Client: The target is a bacterial 2Fe-2S ferredoxin-type domain-containing protein.

Target sequence: MFGWSCGIQMLTPIHFNGERRSVEADQQSPLLYALRHQLQSKGTRFGCGSGHCGACHVSLNGRAVASCDTPLGSVANQTVETVEHLVASQVGAVVRQSFIDVQAAQCGYCINGILVSVIVMFQQTLQPDQDRVLAALDRHLCRCGAHSRIIKAVDLAKQRLAMLNSQVPVDA

Starting nanobody: QLQLVESGGGLVQAGGSMRLSCAASRNIGSDLVGWHRQAPGKQRELVAKILAELTKYADSVKGRFTISRDNTKNTVYLQMNSLKVEDTAVYYCAAFDFNESRSYWGQGTQVTVSS

Structure prediction before any mutation:
Amino acid sequence: MFGWSCGIQMLTPIHFNGERRSVEADQQSPLLYALRHQLQSKGTRFGCGSGHCGACHVSLNGRAVASCDTPLGSVANQTVETVEHLVASQVGAVVRQSFIDVQAAQCGYCINGILVSVIVMFQQTLQPDQDRVLAALDRHLCRCGAHSRIIKAVDLAKQRLAMLNSQVPVDA
Amino acid sequence: QLQLVESGGGLVQAGGSMRLSCAASRNIGSDLVGWHRQAPGKQRELVAKILAELTKYADSVKGRFTISRDNTKNTVYLQMNSLKVEDTAVYYCAAFDFNESRSYWGQGTQVTVSS
């Protein structure tokens, strides 16, 4: 109760990871806070707190956004998906496995945000061009220093998604 | 080199069940692995494929067949339920190695479904 902000405590309905949920908090508070504390997302992480790092990224209606820089009220009645849900999807599983297979950076804080951005990109197109890939990774790469391994992981995922969804035999 | 050895085929009555195994000479958890079949006089056709946790099935077997993987045994399985005479074929295991961009095939195992 102590430390009431200037904002009004409101019930914010969210479609969270395939379920209808509600969050009671100040509409101006960061979405990240609700995700970690009320919705118990352990995969969405606090990074720099200013929206400039990728550690707090989530999918908002199929767009990668920084949850630390997204007001809770702005996501009312919208679809929010965190990394732990996204990696269970068909696209997400292939992306995650591809990062494991090329031993992409494992710094813990940034890898989950990178996965969100890459999975969201592949959900929009299974065959992204180089400019699309670089745009998806822009906010992440300056933090972990593993640029070449991450790009290799994305290229492998692209190849795998093409072959998994083809109608031809395994020996394409 | 990757070697694939199929086993578990044989004769089964229509409506019965059978499980095929594809044993690999190395870990294939990162490979695209598939079961194919070829009936006499027909082209080889995809039955099912698996990559990581994801599976795809031919329409003719969906709901009856299940592909699965045990990475601790380097083995991919095809569980075949509600078998029909039309399922009679030689079944082949195949794997695509993404590092080599190369496919590997097993020798095949005969499945015969009698009425």

Consultant: Every structure and outcome here is a prediction, with no laboratory measurement behind it.

Client: The first step changes the binder by S30T/N99L/E100Y, numbering sequentially along its chain. What happens?

Consultant: S30, in CDR1, hydrogen-bonds to target D101 and, through its backbone, to target R160. In CDR3, N99 and E100 have no lasting contacts. The combination is computed to be unfavorable, so the start remains the parent, the design to beat. The variant has no reliable placement on the target. Threonine's extra methyl may crowd the hydrogen bonds, but any of the changes could be responsible.

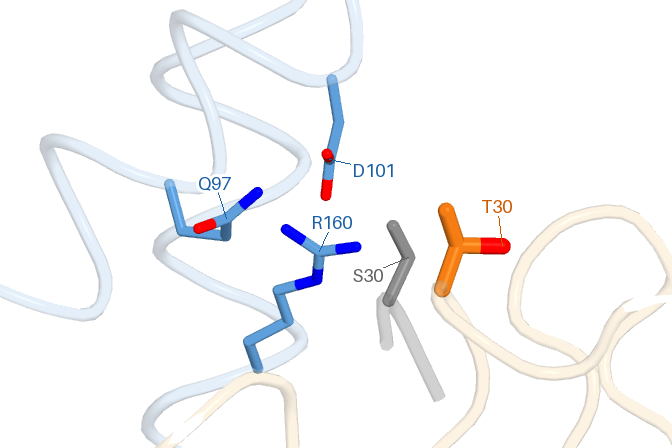
S30T is shown near target Q97, D101 and R160, with the old side chain gray, the new one orange and target residues blue. Only one of the repeated predictions is pictured each time, with dashes for its possible hydrogen bonds; the text goes by what most predictions agree on, which may be fewer bonds.

Client: What about L32I/L54R/A94R?

Consultant: L32 lies against target M163 and V170, L54 against target Q90, A93 and L164, and A94 against target V170. This set is computed to be unfavorable, and no clear binding mode emerges. Putting long, charged arginines beside largely nonpolar surfaces is a plausible cause, though the effects cannot be separated.

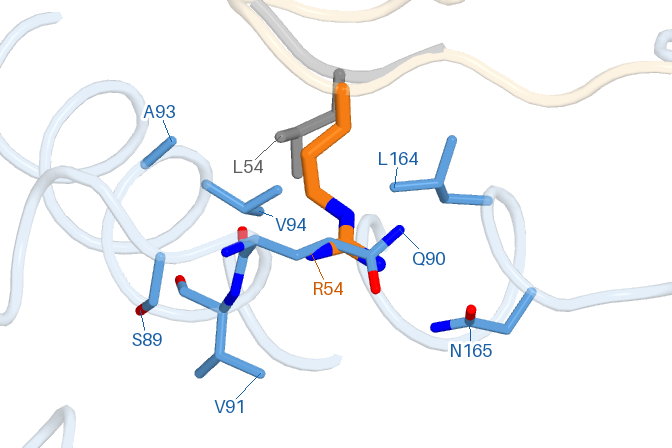
L54R is overlaid on the parent's pose near target Q90, A93 and L164.

Client: And S30Y/F96I/F98L?

Consultant: Besides the hydrogen-bonding serine, this replaces two CDR3 rings: F96 rests on target M163, and F98 on target L156, Q159, R160 and M163. The step is computed to be unfavorable. The binder's position becomes uncertain, perhaps because tyrosine is too bulky or because the aliphatic replacements cover less of the helix.

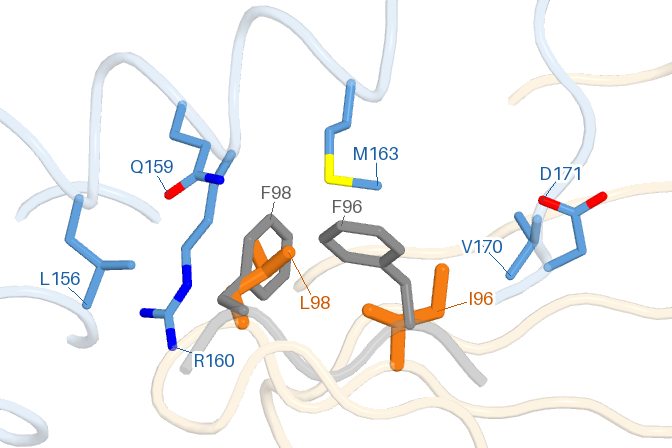
F98L and F96I appear with target L156, Q159, R160 and M163.

Client: How does K56R/A94W/N99L fare?

Consultant: K56, in CDR2, contacts target L164 and hydrogen-bonds to target N165. A94 meets target V170, while N99 has no steady partner. Together the changes are computed to be favorable, and all three enter the parent.

R56 and W94 keep their predecessors' partners, and L99 grazes target L156. Elsewhere, binder L51 gains target V94, while binder H36 loses target P169 and V170. The larger side chains may reseat the binder, but none can take sole credit.

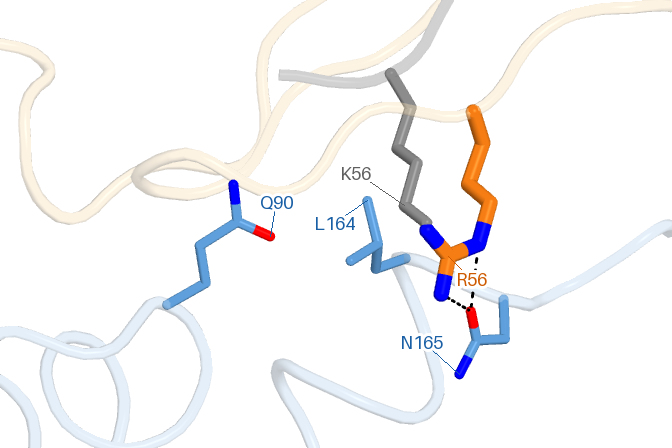
K56R is shown beside target Q90, L164 and N165.

Client: From that parent, what does I50L/L54S/F98Q do?

Consultant: I50 only brushes target L164, L54 leans on target Q90 and L164, and F98 covers the target helix from L156 to M163. The result is computed to be strongly unfavorable, with no dependable docking arrangement. Two hydrophobic contact residues become polar, which probably sacrifices packing, and I50L may add its own cost.

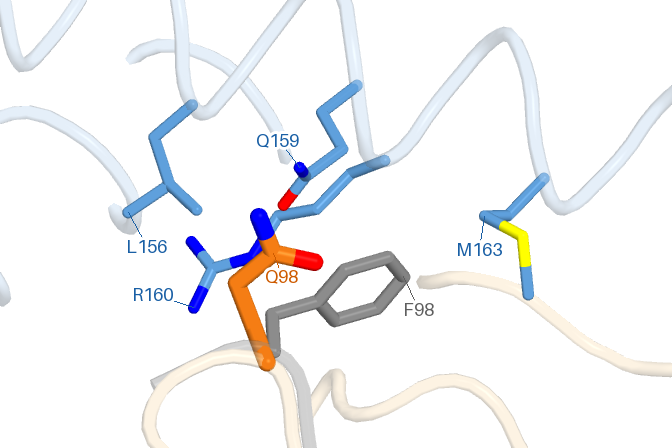
F98Q is superimposed on the parent's pose beside target L156, Q159, R160 and M163.

Client: What if the only change is W94L?

Consultant: W94 sits against target V170. Leucine there is computed to be unfavorable and makes no consistent target contact. Since alanine also reaches that valine in the starting design, length alone is no explanation. The broad ring may better suit how this parent sits.

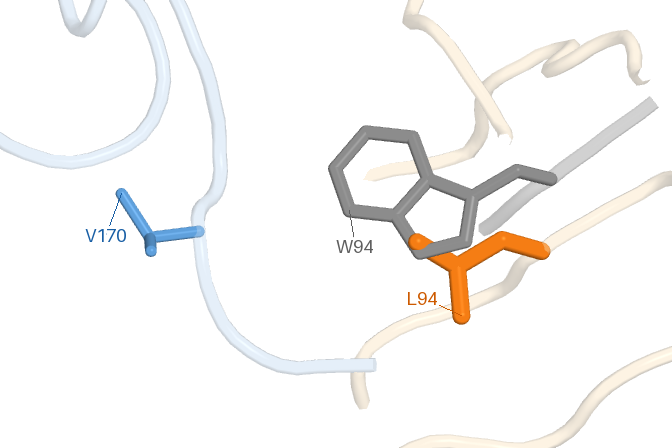
W94L is drawn with target V170.

Client: How about I50P/R56Y/F98R?

Consultant: I50 skims target L164, R56 engages target L164 and N165, and F98 spans its helical patch, including target R160. This trio is computed to be highly unfavorable. No trustworthy pose results. Proline could distort the backbone, tyrosine could lose the hydrogen bond, and the new arginine could repel the target's own.

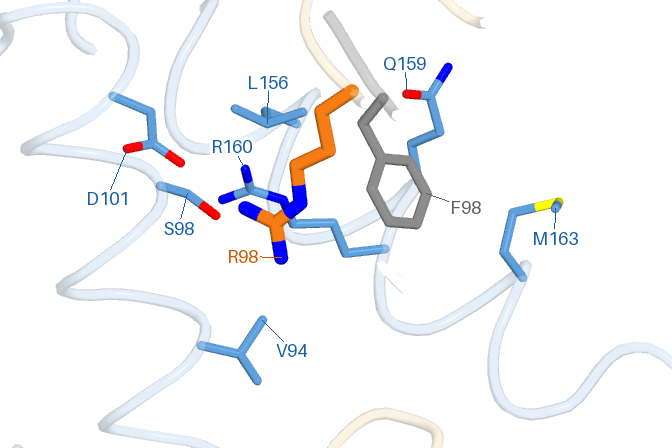
F98R is laid onto the parent's pose near target L156, Q159, R160 and M163.

Client: What comes of S103R?

Consultant: S103, in CDR3, lightly touches target V170 and D171. The change is computed to be essentially neutral, so the parent keeps serine. Arginine makes only glancing contact with target M163, suggesting a peripheral position where neither side chain contributes much.

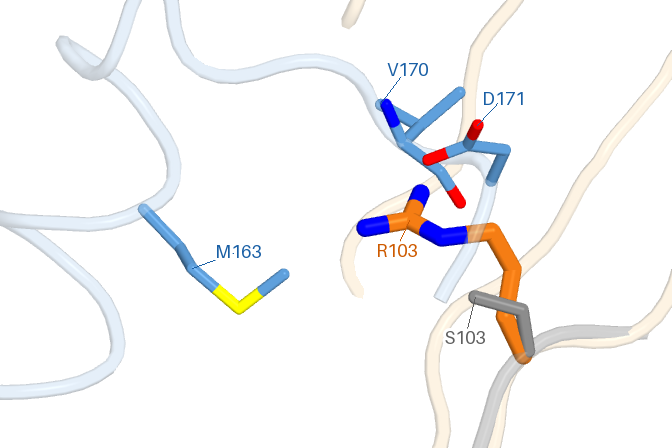
S103R appears with target M163, V170 and D171.

Client: And I50L by itself?

Consultant: I50, in CDR2, has just marginal contact with target L164. The swap is computed to be strongly unfavorable, leaving the binder without a convincing placement. The contacts do not explain this. Possibly isoleucine's branching near the backbone helps hold the neighboring interface residues in position.

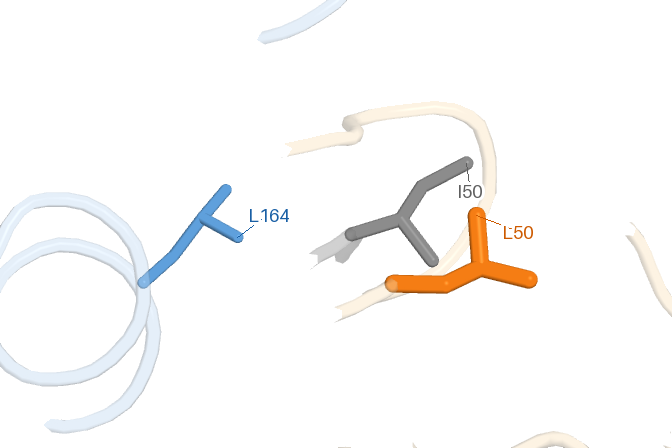
I50L is shown next to target L164.

Client: What does L51F do?

Consultant: L51 nestles among target V94, R160 and L164. Phenylalanine is computed to be unfavorable here. It keeps target V94 and R160 and reaches Q97, but gives up L164. The rigid ring probably fits between the two target helices less well than leucine, although both are hydrophobic.

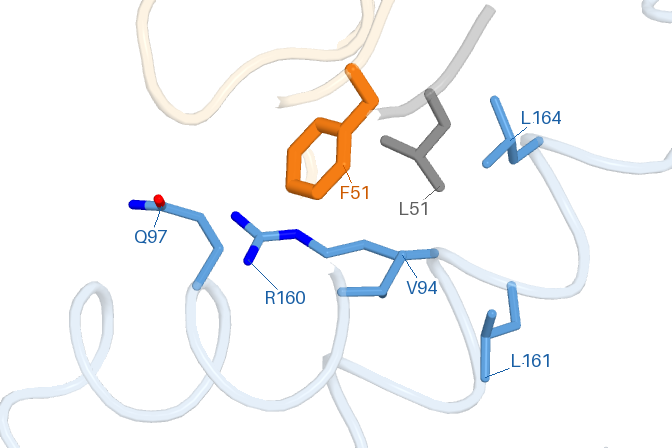
L51F is shown among target V94, Q97, R160, L161 and L164.

Client: How does S30R/L51D/E53L compare with the parent?

Consultant: S30 bonds to target D101 and R160, and L51 sits between the helices. E53 lies against target Q90 and hydrogen-bonds to it through the binder's backbone. The combination is computed to be very unfavorable, and its binding geometry is unresolved. Burying aspartate beside target V94 and L164 is likely costly, and arginine may not fit serine's space, but neither effect is isolated.

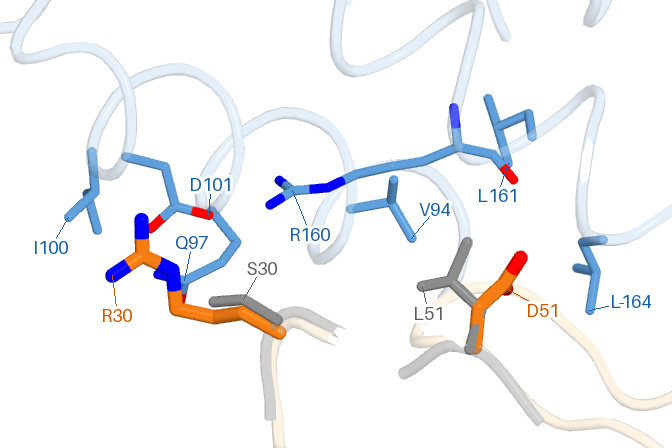
L51D and S30R are overlaid on the parent's pose near target V94, D101, R160 and L164.

Client: What about F98Q alone?

Consultant: F98 lies across target L156, Q159, R160 and M163. On its own, glutamine is computed to be strongly unfavorable, with no credible pose. This change therefore suffices for a large loss without the accompanying I50L/L54S. The patch seems to need a broad nonpolar face, which can cover even the carbon stems of the target's glutamine and arginine.

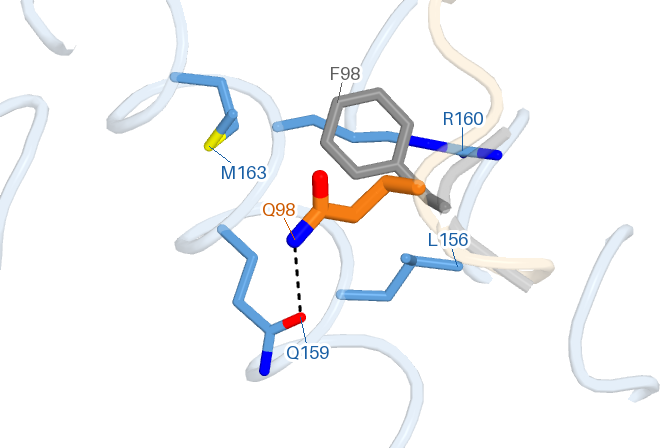
F98Q is drawn against target L156, Q159, R160 and M163.

Client: And E53T?

Consultant: E53, in CDR2, has both packing and a backbone hydrogen bond with target Q90. Threonine is computed to be favorable and joins the parent. It merely grazes that glutamine, so the contacts do not account for the gain. A shorter, uncharged side chain might suit the loop's conformation better.

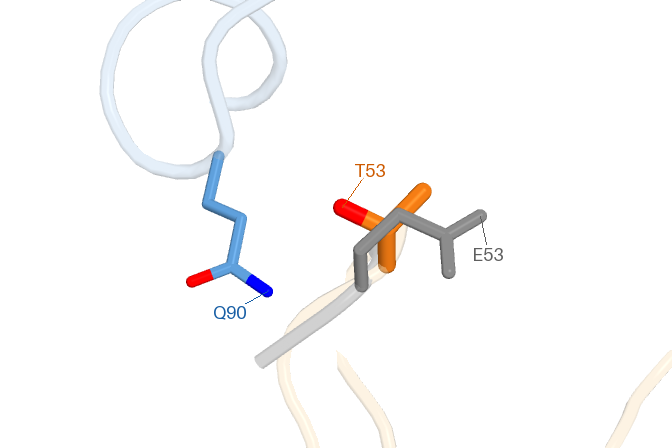
E53T is shown beside target Q90.

Client: What happens with F96V?

Consultant: F96 presses on target M163. Valine is computed to be highly unfavorable, and the binder cannot be placed with confidence. Aromatic rings often pair well with methionine's sulfur, and valine is probably too short to replace that interaction.

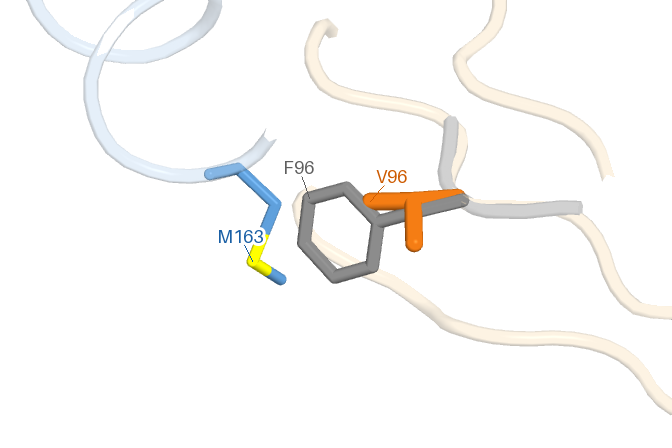
F96V appears with target M163.

Client: And F96M at the same position?

Consultant: Again the ring against target M163 is replaced. This too is computed to be strongly unfavorable. The new methionine scarcely reaches its partner, which suggests that a long, flexible hydrophobic chain cannot substitute for the ring's flat surface.

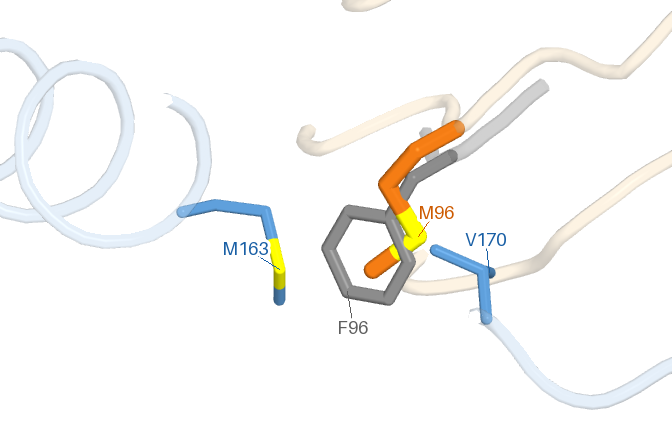
F96M is shown with target M163 and V170.

Client: How does S30T/W94A/S101E turn out?

Consultant: In this parent, S30 hydrogen-bonds to target Q97, D101 and R160, W94 contacts target V170, and S101 has no regular partner. The set is computed to be very unfavorable, with no well-defined complex. Disturbing serine's bonds, removing the tryptophan ring or adding a charge could each contribute.

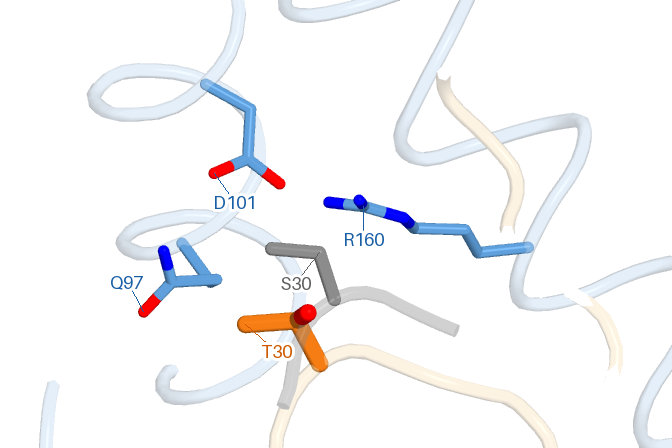
S30T is drawn near target Q97, D101 and R160.

Client: What about A52L?

Consultant: A52, in CDR2, makes faint contact with target A93 and V94. Leucine is computed to be favorable and is carried forward. It settles against target A93, V94 and Q97, while binder L51 loses its contact with that valine. The longer side chain likely fills space along the helix that alanine leaves open.

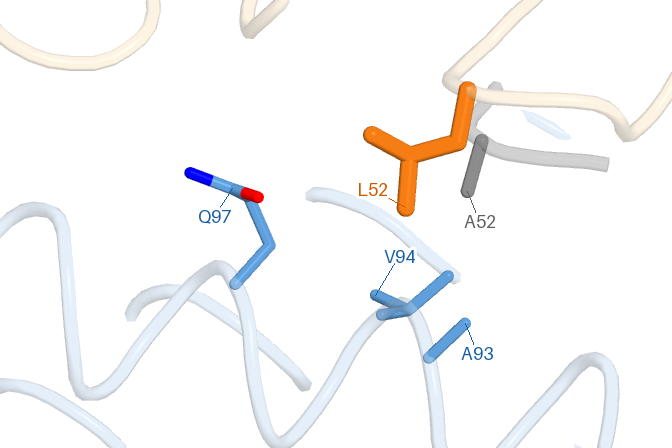
A52L is shown alongside target A93, V94 and Q97.

Client: Which design is best overall?

Consultant: The one carrying A52L/E53T/K56R/A94W/N99L. It is computed to be far more favorable than the start, although its predicted interface is only moderately confident.

Its sequence is: QLQLVESGGGLVQAGGSMRLSCAASRNIGSDLVGWHRQAPGKQRELVAKILLTLTRYADSVKGRFTISRDNTKNTVYLQMNSLKVEDTAVYYCWAFDFLESRSYWGQGTQVTVSS

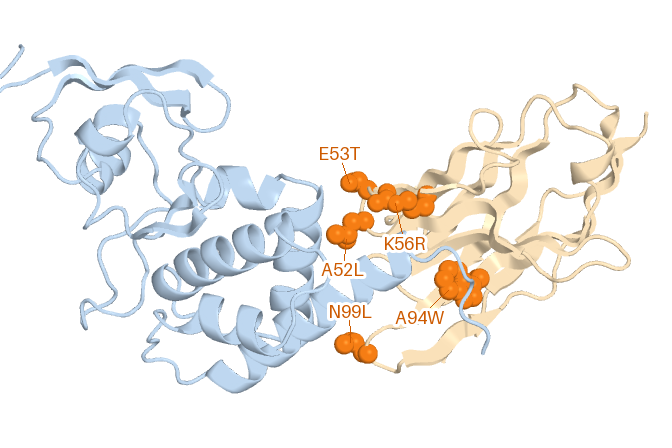
The whole final complex shows the target in pale blue and the binder in pale orange, with side chains that differ from the start as orange spheres.

Client: So what does this target want from a binder?

Consultant: The predictions favor hydrophobic coverage of two helices, supported by hydrogen bonds. In CDR3, binder F96 and F98 supply aromatic rings around target M163. In CDR2, they favor leucines: L51 against target R160 and L164, and L52 against target A93, V94 and Q97. Binder L54 adds contact with target Q90 and L164, and binder L32 with target M163.

For polar contacts, the small binder S30 reaches target D101 and R160, binder R56 reaches target N165, and binder K49 bonds to the target backbone at M163, L164 and S166. Their individual importance is less certain, since K49 is never varied and the others change only in combinations. The predictions also favor binder I50, T53 and W94, though none makes a firm contact in the final model.

They argue against smaller or polar replacements for the two phenylalanines, a ring at binder position 51, and probably new charges against the nonpolar patches. Even a conservative change beside the interface, such as I50L, can carry a large predicted cost.